# Nanobody mutations against a Natranaerobius DUF370 protein

Target, a DUF370 domain-containing protein from Natranaerobius: MFVHIGDNIVLPIKEIVGIFDISVLEDKATRDFLKISEEEGFVKNNKYDNRERSFVLTGQNIYFSPITSVTLKKRIEKIYNQQDGDLFEQEEEDEIDNT

Starting nanobody, numbered sequentially along the chain: DVQLVESGGGLVQAGGSLRVSCAASGRTSSIFTMGWFRQAPGKEREFVAAIWWFSSRTYYADSVKGRFTISRDSAKNTVYLQMNSLKPEDTAVYYCAALVIVNGGGGHVNELKIYWGQGTQVTVSS

The two are predicted to dock like this:
Amino acid sequence: MFVHIGDNIVLPIKEIVGIFDISVLEDKATRDFLKISEEEGFVKNNKYDNRERSFVLTGQNIYFSPITSVTLKKRIEKIYNQQDGDLFEQEEEDEIDNT
Amino acid sequence: DVQLVESGGGLVQAGGSLRVSCAASGRTSSIFTMGWFRQAPGKEREFVAAIWWFSSRTYYADSVKGRFTISRDSAKNTVYLQMNSLKPEDTAVYYCAALVIVNGGGGHVNELKIYWGQGTQVTVSS
């Protein structure tokens, strides 16, 4: 099972360790731990720093995404539900109905 | 909660070597990264080295590359920092840190939390 995270990147869902809002990188110690710098090759995909909304951690790499962490998690939930054969009956966009 | 206990600090002459260790206990299954920071008197805490728990990928601050090596024993939830070719500038309190993935309420997003040890003093005499 795979999820599309934007920018033509598709990841195996089983390799995803976590999906985080980009704002968690405002903490310097967190950035240092994750080593967002390109020189170590941990970041596999993104050349566009100002468009990121989330990042996805796997056991080996970091992937930046223009898609929000909430939306990515909902995509994964839908994939599991379709794989199990359950129908989703509503629009699925809870945040769109919310005002 | 994760508890971190450092050991192995001490006094060493310039050019010497020292190994510090950090044992993690508690809810350790969500540890993603462990590593070391240091803080010299009057300076900000700075990153030293880290290891990704599942992939064993490592990286280092430029100031220690080639001199320090981080490694781990996953069976003991322990990381080690081997410090070679020590300089007086390496004198600091060395803090173990663990980056832990925590699921957010309602299943919305994951959170990252850093747990810190109490620190171990490393002193490099000239």

All structures and binding effects described here were predicted by computation, and none was measured in a laboratory.

1. Binder leucine 112, a CDR3 residue resting on target Phe20 and Phe55, was changed to tryptophan. The variant ranked lower than its parent, the best design so far. The indole also reached target Val24, Thr30, Leu34 and Leu57, but binder Lys65 lost its salt bridge to target Glu40. The larger ring may have shifted the binder out of place.

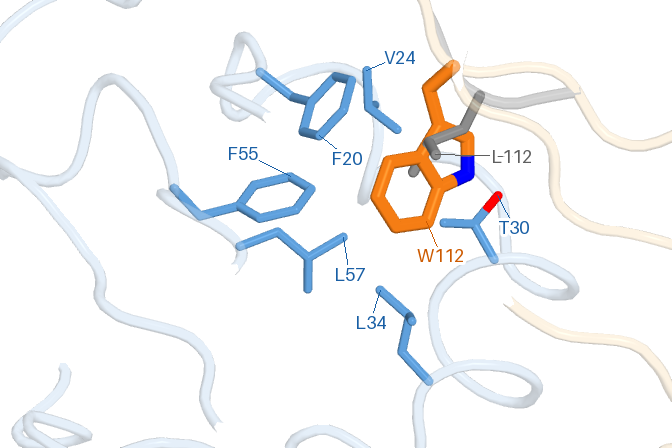
Leucine 112 (gray) to tryptophan (orange), with target Phe20, Val24, Thr30, Leu34, Phe55 and Leu57 in blue. These views use one predicted model apiece and draw its polar contacts as dashes; some don't hold up in repeat predictions, and the text doesn't count them.

2. The binder's alanine 97, in CDR3 against target Phe33, was mutated to isoleucine. Predicted binding became far weaker. No reliable complex emerged, possibly because a branched side chain could not fit where a methyl group had met the ring.

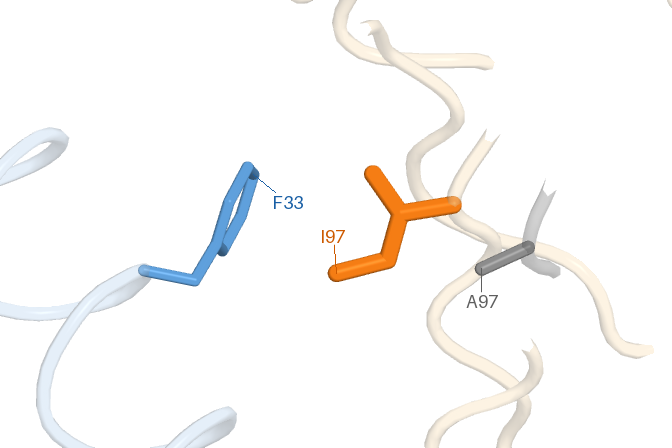
Alanine 97 to isoleucine, beside target Phe33.

3. In CDR1, binder threonine 33, another neighbor of target Phe33, was changed to tryptophan. The calculation strongly disfavored this mutation. The binder could not be placed with confidence, and the indole probably claimed space needed by the target's ring.

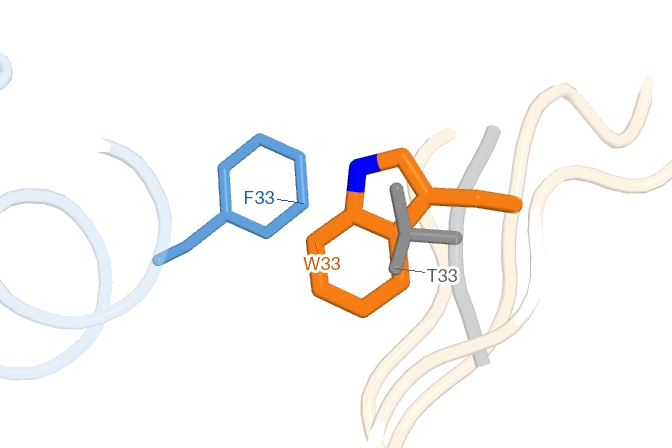
Threonine 33 to tryptophan, beside target Phe33.

4. Binder asparagine 110 was mutated to isoleucine. This CDR3 residue had touched target Phe20 and hydrogen-bonded to the backbone of target Ile19 through both main chain and side chain. The ranking hardly moved, and the parent was retained. Isoleucine kept the Phe20 contact without the hydrogen bonds, while binder Leu112 gained target Leu57 and binder Val109 left target Ser69. The amide appeared dispensable.

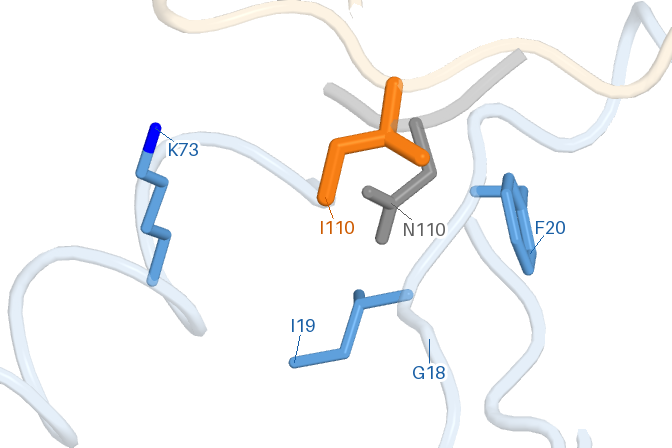
Asparagine 110 to isoleucine, with target Gly18, Ile19, Phe20 and Lys73.

5. Isoleucine 101 in the binder's CDR3, which lay against target Val17 and Phe20, was changed to tyrosine. The result was a poorer predicted binder. Tyrosine met the same residues, but the side chain of binder Asn110 lost its hydrogen bond to target Ile19. The bulkier ring may have disturbed the loop without finding new partners.

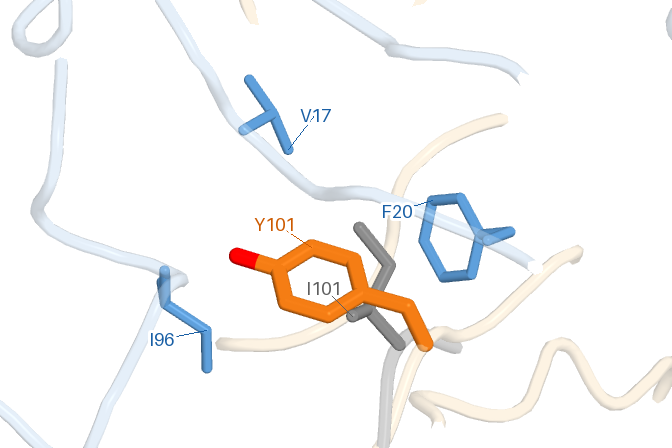
Isoleucine 101 to tyrosine, with target Val17, Phe20 and Ile96.

6. Changing binder leucine 112 to lysine altered the side chain facing target Phe20 and Phe55. The modelled interaction became much weaker. There was no dependable structure to inspect, but burying a charge against these aromatic rings was a likely cost.

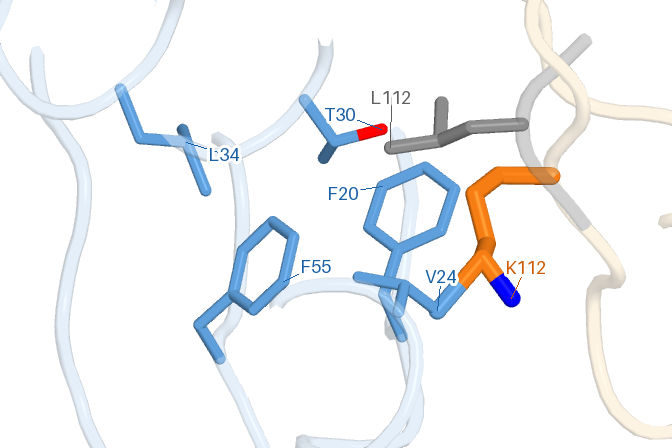
Leucine 112 to lysine, with target Phe20, Val24, Thr30, Leu34 and Phe55.

7. Binder isoleucine 114, a CDR3 residue on the target's helical Ala29, Thr30 and Phe33, was mutated to leucine. Predicted binding was essentially unchanged, and the mutation was not kept. Leucine held Ala29 and Phe33 but lost Thr30. Binder Tyr59 gained a hydrogen bond to target Ser37, while the contact with target Ser69 and the main-chain pairing with target Ile19 disappeared. Either hydrophobic isomer seemed adequate.

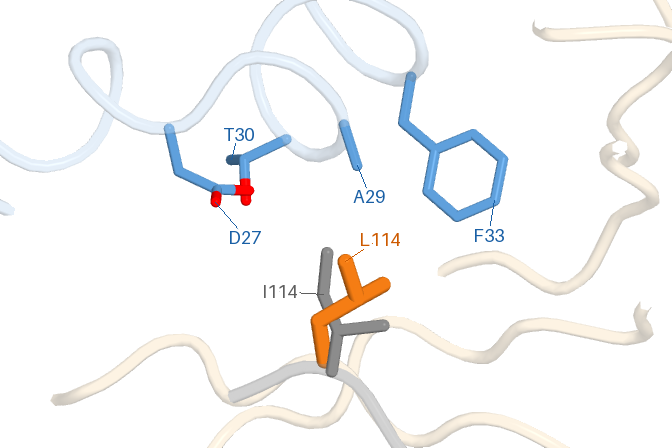
Isoleucine 114 to leucine, with target Asp27, Ala29, Thr30 and Phe33.

8. Alanine 98 of the binder's CDR3, which only grazed target Phe33, was changed to phenylalanine. The variant ranked about level with the parent and was set aside. The new ring also made only marginal contact, suggesting that this side chain pointed largely away from the target.

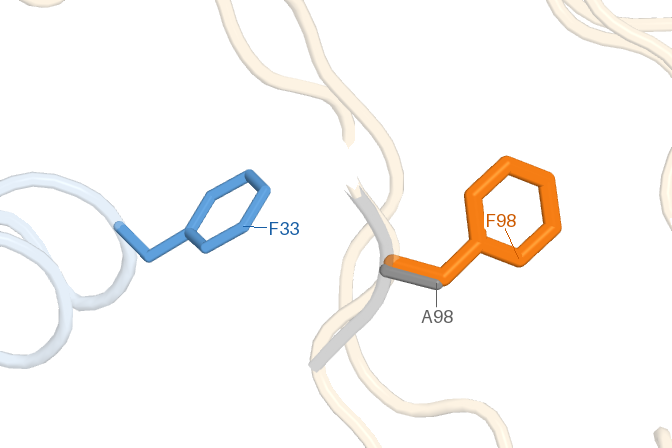
Alanine 98 to phenylalanine, near target Phe33.

9. Binder phenylalanine 32 in CDR1, which covered target Val17, Leu34 and Leu57, was mutated to isoleucine. The calculation showed no clear preference, so the parent stayed. Isoleucine scarcely reached that patch, and the contact with target Ser69 and main-chain pairing with target Ile19 were lost. New contacts may have compensated: binder Trp52 met target Leu57, and binder His108 and Asn110 hydrogen-bonded to target Lys73.

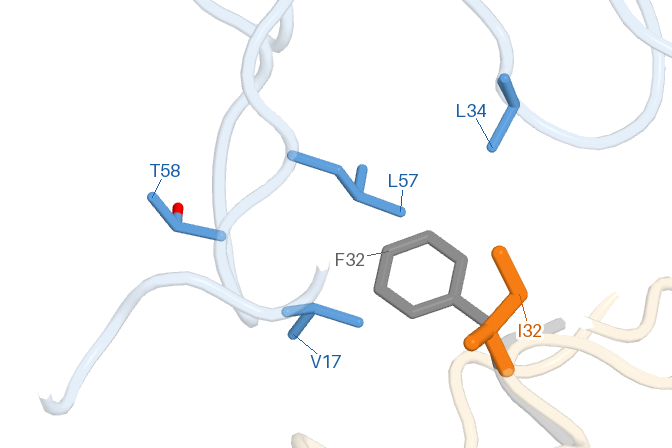
Phenylalanine 32 to isoleucine, with target Val17, Leu34, Leu57 and Thr58.

10. Binder alanine 97, whose methyl group met target Phe33, was changed to arginine. This design ranked far below the parent. Its binding geometry was uncertain, as with isoleucine, pointing to a shortage of room, perhaps compounded here by a buried charge.

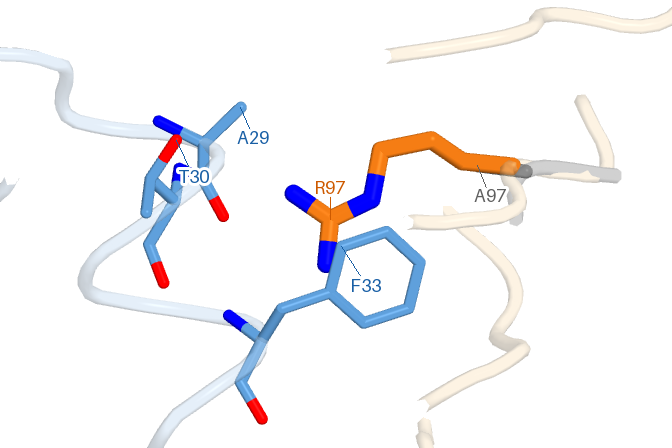
Alanine 97 to arginine, overlaid on the parent's pose, with target Ala29, Thr30 and Phe33.

11. In CDR3, binder leucine 99 contacted target Phe33 and Leu34 and was mutated to valine. The variant was predicted to bind far more weakly. No trustworthy arrangement was found. Although hydrophobic, valine is shorter and branches nearer the backbone, so it may have failed to reach the helix.

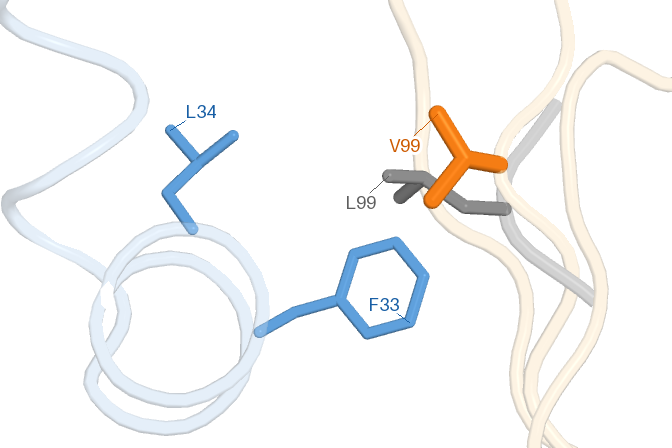
Leucine 99 to valine, with target Phe33 and Leu34.

12. Binder asparagine 110, the partner of target Ile19 and Phe20, was changed to arginine. The modelled interaction stayed about as strong, and asparagine remained. Arginine lay against target Gly18 and Phe20 and preserved the main-chain bond to Ile19. The position apparently had room for a long side chain but gained little from it.

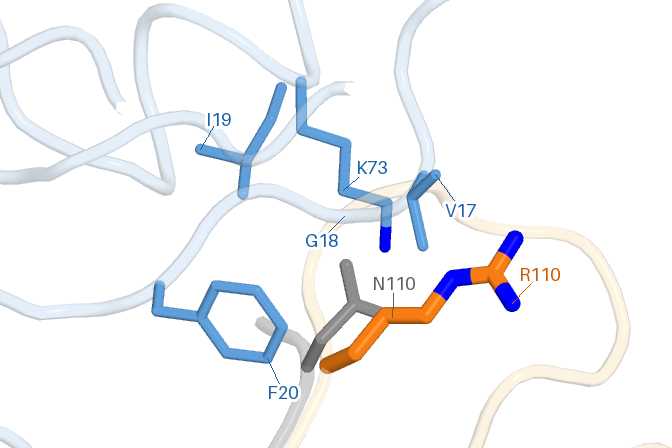
Asparagine 110 to arginine, with target Val17, Gly18, Ile19, Phe20 and Lys73.

13. Tyrosine 59 in the binder's CDR2 was mutated to methionine. It had hydrogen-bonded to the target backbone from Asp32 to Lys35 and touched target Phe33, Lys35, Glu40 and Phe42. The mutation was disfavored by the calculation. Methionine contacted target Phe33, Ser37, Glu40 and Phe42 without hydrogen bonds, and binder Phe37 lost target Asp32 and Phe33. The rigid ring and its hydroxyl may have helped seat the helix.

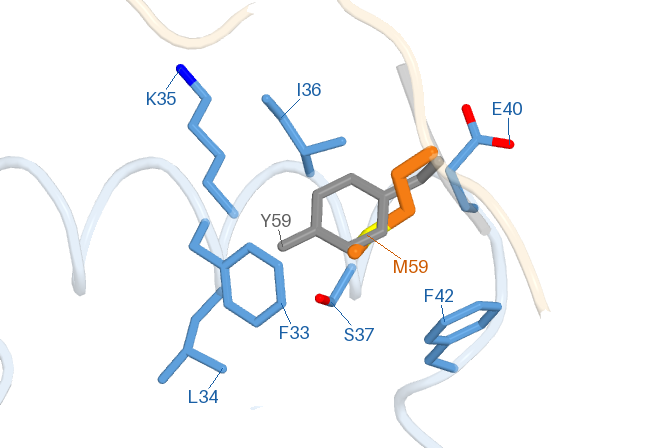
Tyrosine 59 to methionine, with target Phe33 through Ser37, Glu40 and Phe42.

14. Binder leucine 112, next to target Phe20 and Phe55, was changed to tyrosine. A much poorer predicted binder resulted, with no well-defined complex. Together with tryptophan and lysine, this suggested a site that tolerated extra bulk poorly and a polar tip even less.

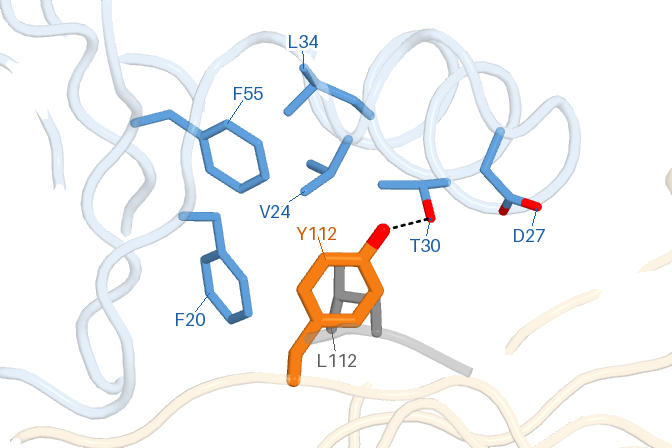
Leucine 112 to tyrosine, with target Phe20, Val24, Asp27, Thr30, Leu34 and Phe55.

15. Glycine 35 of the binder's CDR1, in faint contact with target Phe33, was mutated to proline. The ranking fell steeply. The complex could not be modelled reliably, and proline may have distorted the binder's strand or crowded the target's ring.

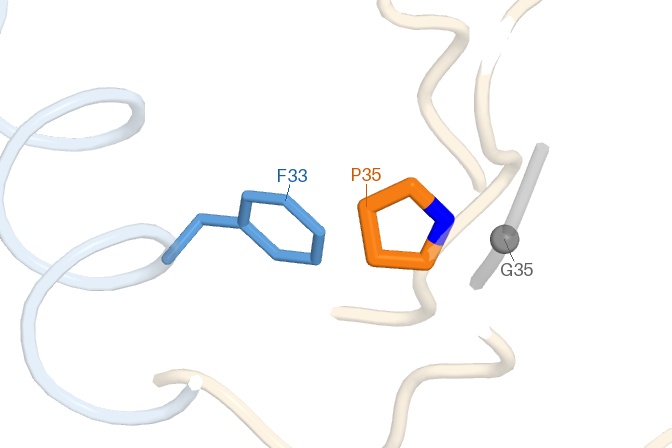
Glycine 35 to proline, near target Phe33.

16. The same binder glycine 35, just within reach of target Phe33, was changed to serine. Predicted binding weakened sharply, again without a credible placement. Since even a small side chain was costly, glycine probably served by leaving space for Phe33.

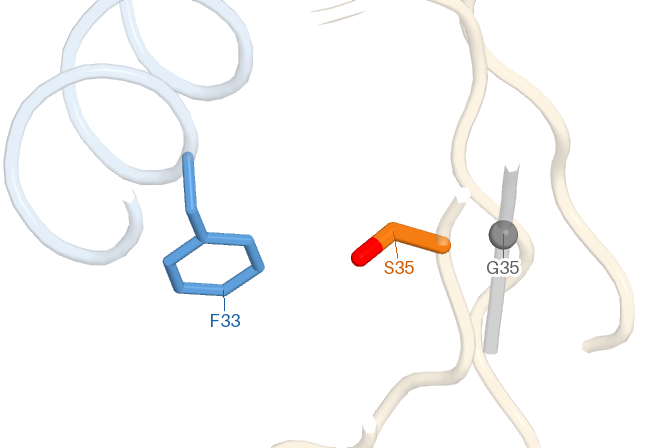
Glycine 35 to serine, near target Phe33.

17. Mutating binder asparagine 110 to glycine removed the side chain that had met target Ile19 and Phe20. The variant ranked higher and became the parent. The main-chain bond to Ile19 survived, and binder Arg57 gained a hydrogen bond to the backbone of target Gly41. As isoleucine and arginine had changed little, glycine's backbone freedom may have let the loop settle with less strain.

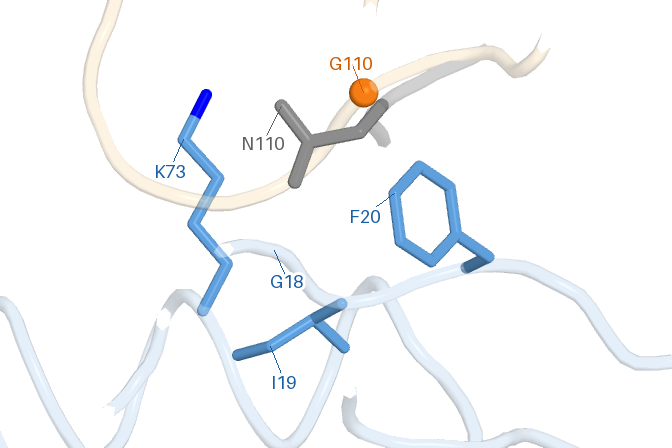
Asparagine 110 to glycine, with target Gly18, Ile19, Phe20 and Lys73.

18. On the Gly110 parent, binder threonine 33, which touched target Phe33, was changed to alanine. The design was predicted to bind more tightly, and the mutation was kept. Alanine still met Phe33, although binder Arg57 lost its bond to target Gly41. The contacts alone did not explain the gain, but a smaller side chain may have eased crowding, consistent with the tryptophan result.

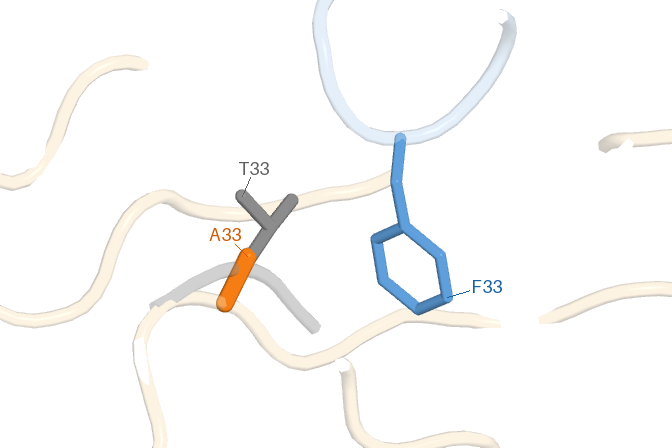
Threonine 33 to alanine, beside target Phe33.

The best design combined asparagine 110 to glycine with threonine 33 to alanine. It ranked far above the starting nanobody, and its interface was predicted with moderate confidence.

Final nanobody: DVQLVESGGGLVQAGGSLRVSCAASGRTSSIFAMGWFRQAPGKEREFVAAIWWFSSRTYYADSVKGRFTISRDSAKNTVYLQMNSLKPEDTAVYYCAALVIVNGGGGHVGELKIYWGQGTQVTVSS

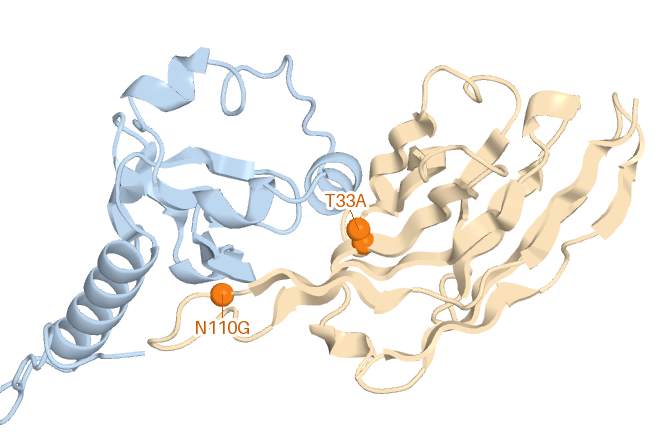
The final complex, with the target pale blue, the binder pale orange and mutated positions 33 and 110 as orange spheres.

Overall, the predictions favored a close-fitting hydrophobic pocket around target Phe33. On the binder, that meant small residues at Ala33, Gly35 and Ala97, the reach of Leu99, and isoleucine or leucine at 114. Binder Phe37 and Ala50 also lined the pocket but were not varied. Nearby, tyrosine was preferred to methionine at binder position 59, although in the final model it touched only target Lys35, leaving the value of its hydrogen bonds uncertain.

Against target Val17, Phe20 and Phe55, the predictions favored the binder's aliphatic Ile101 and Leu112, with Gly110 pairing through its backbone with target Ile19. Binder positions 32 and 98 tolerated the substitutions tried. The calculation disfavored enlarging the small pocket residues, shortening Leu99, putting aromatic bulk at 101 or 112, and placing a charge at 97 or 112.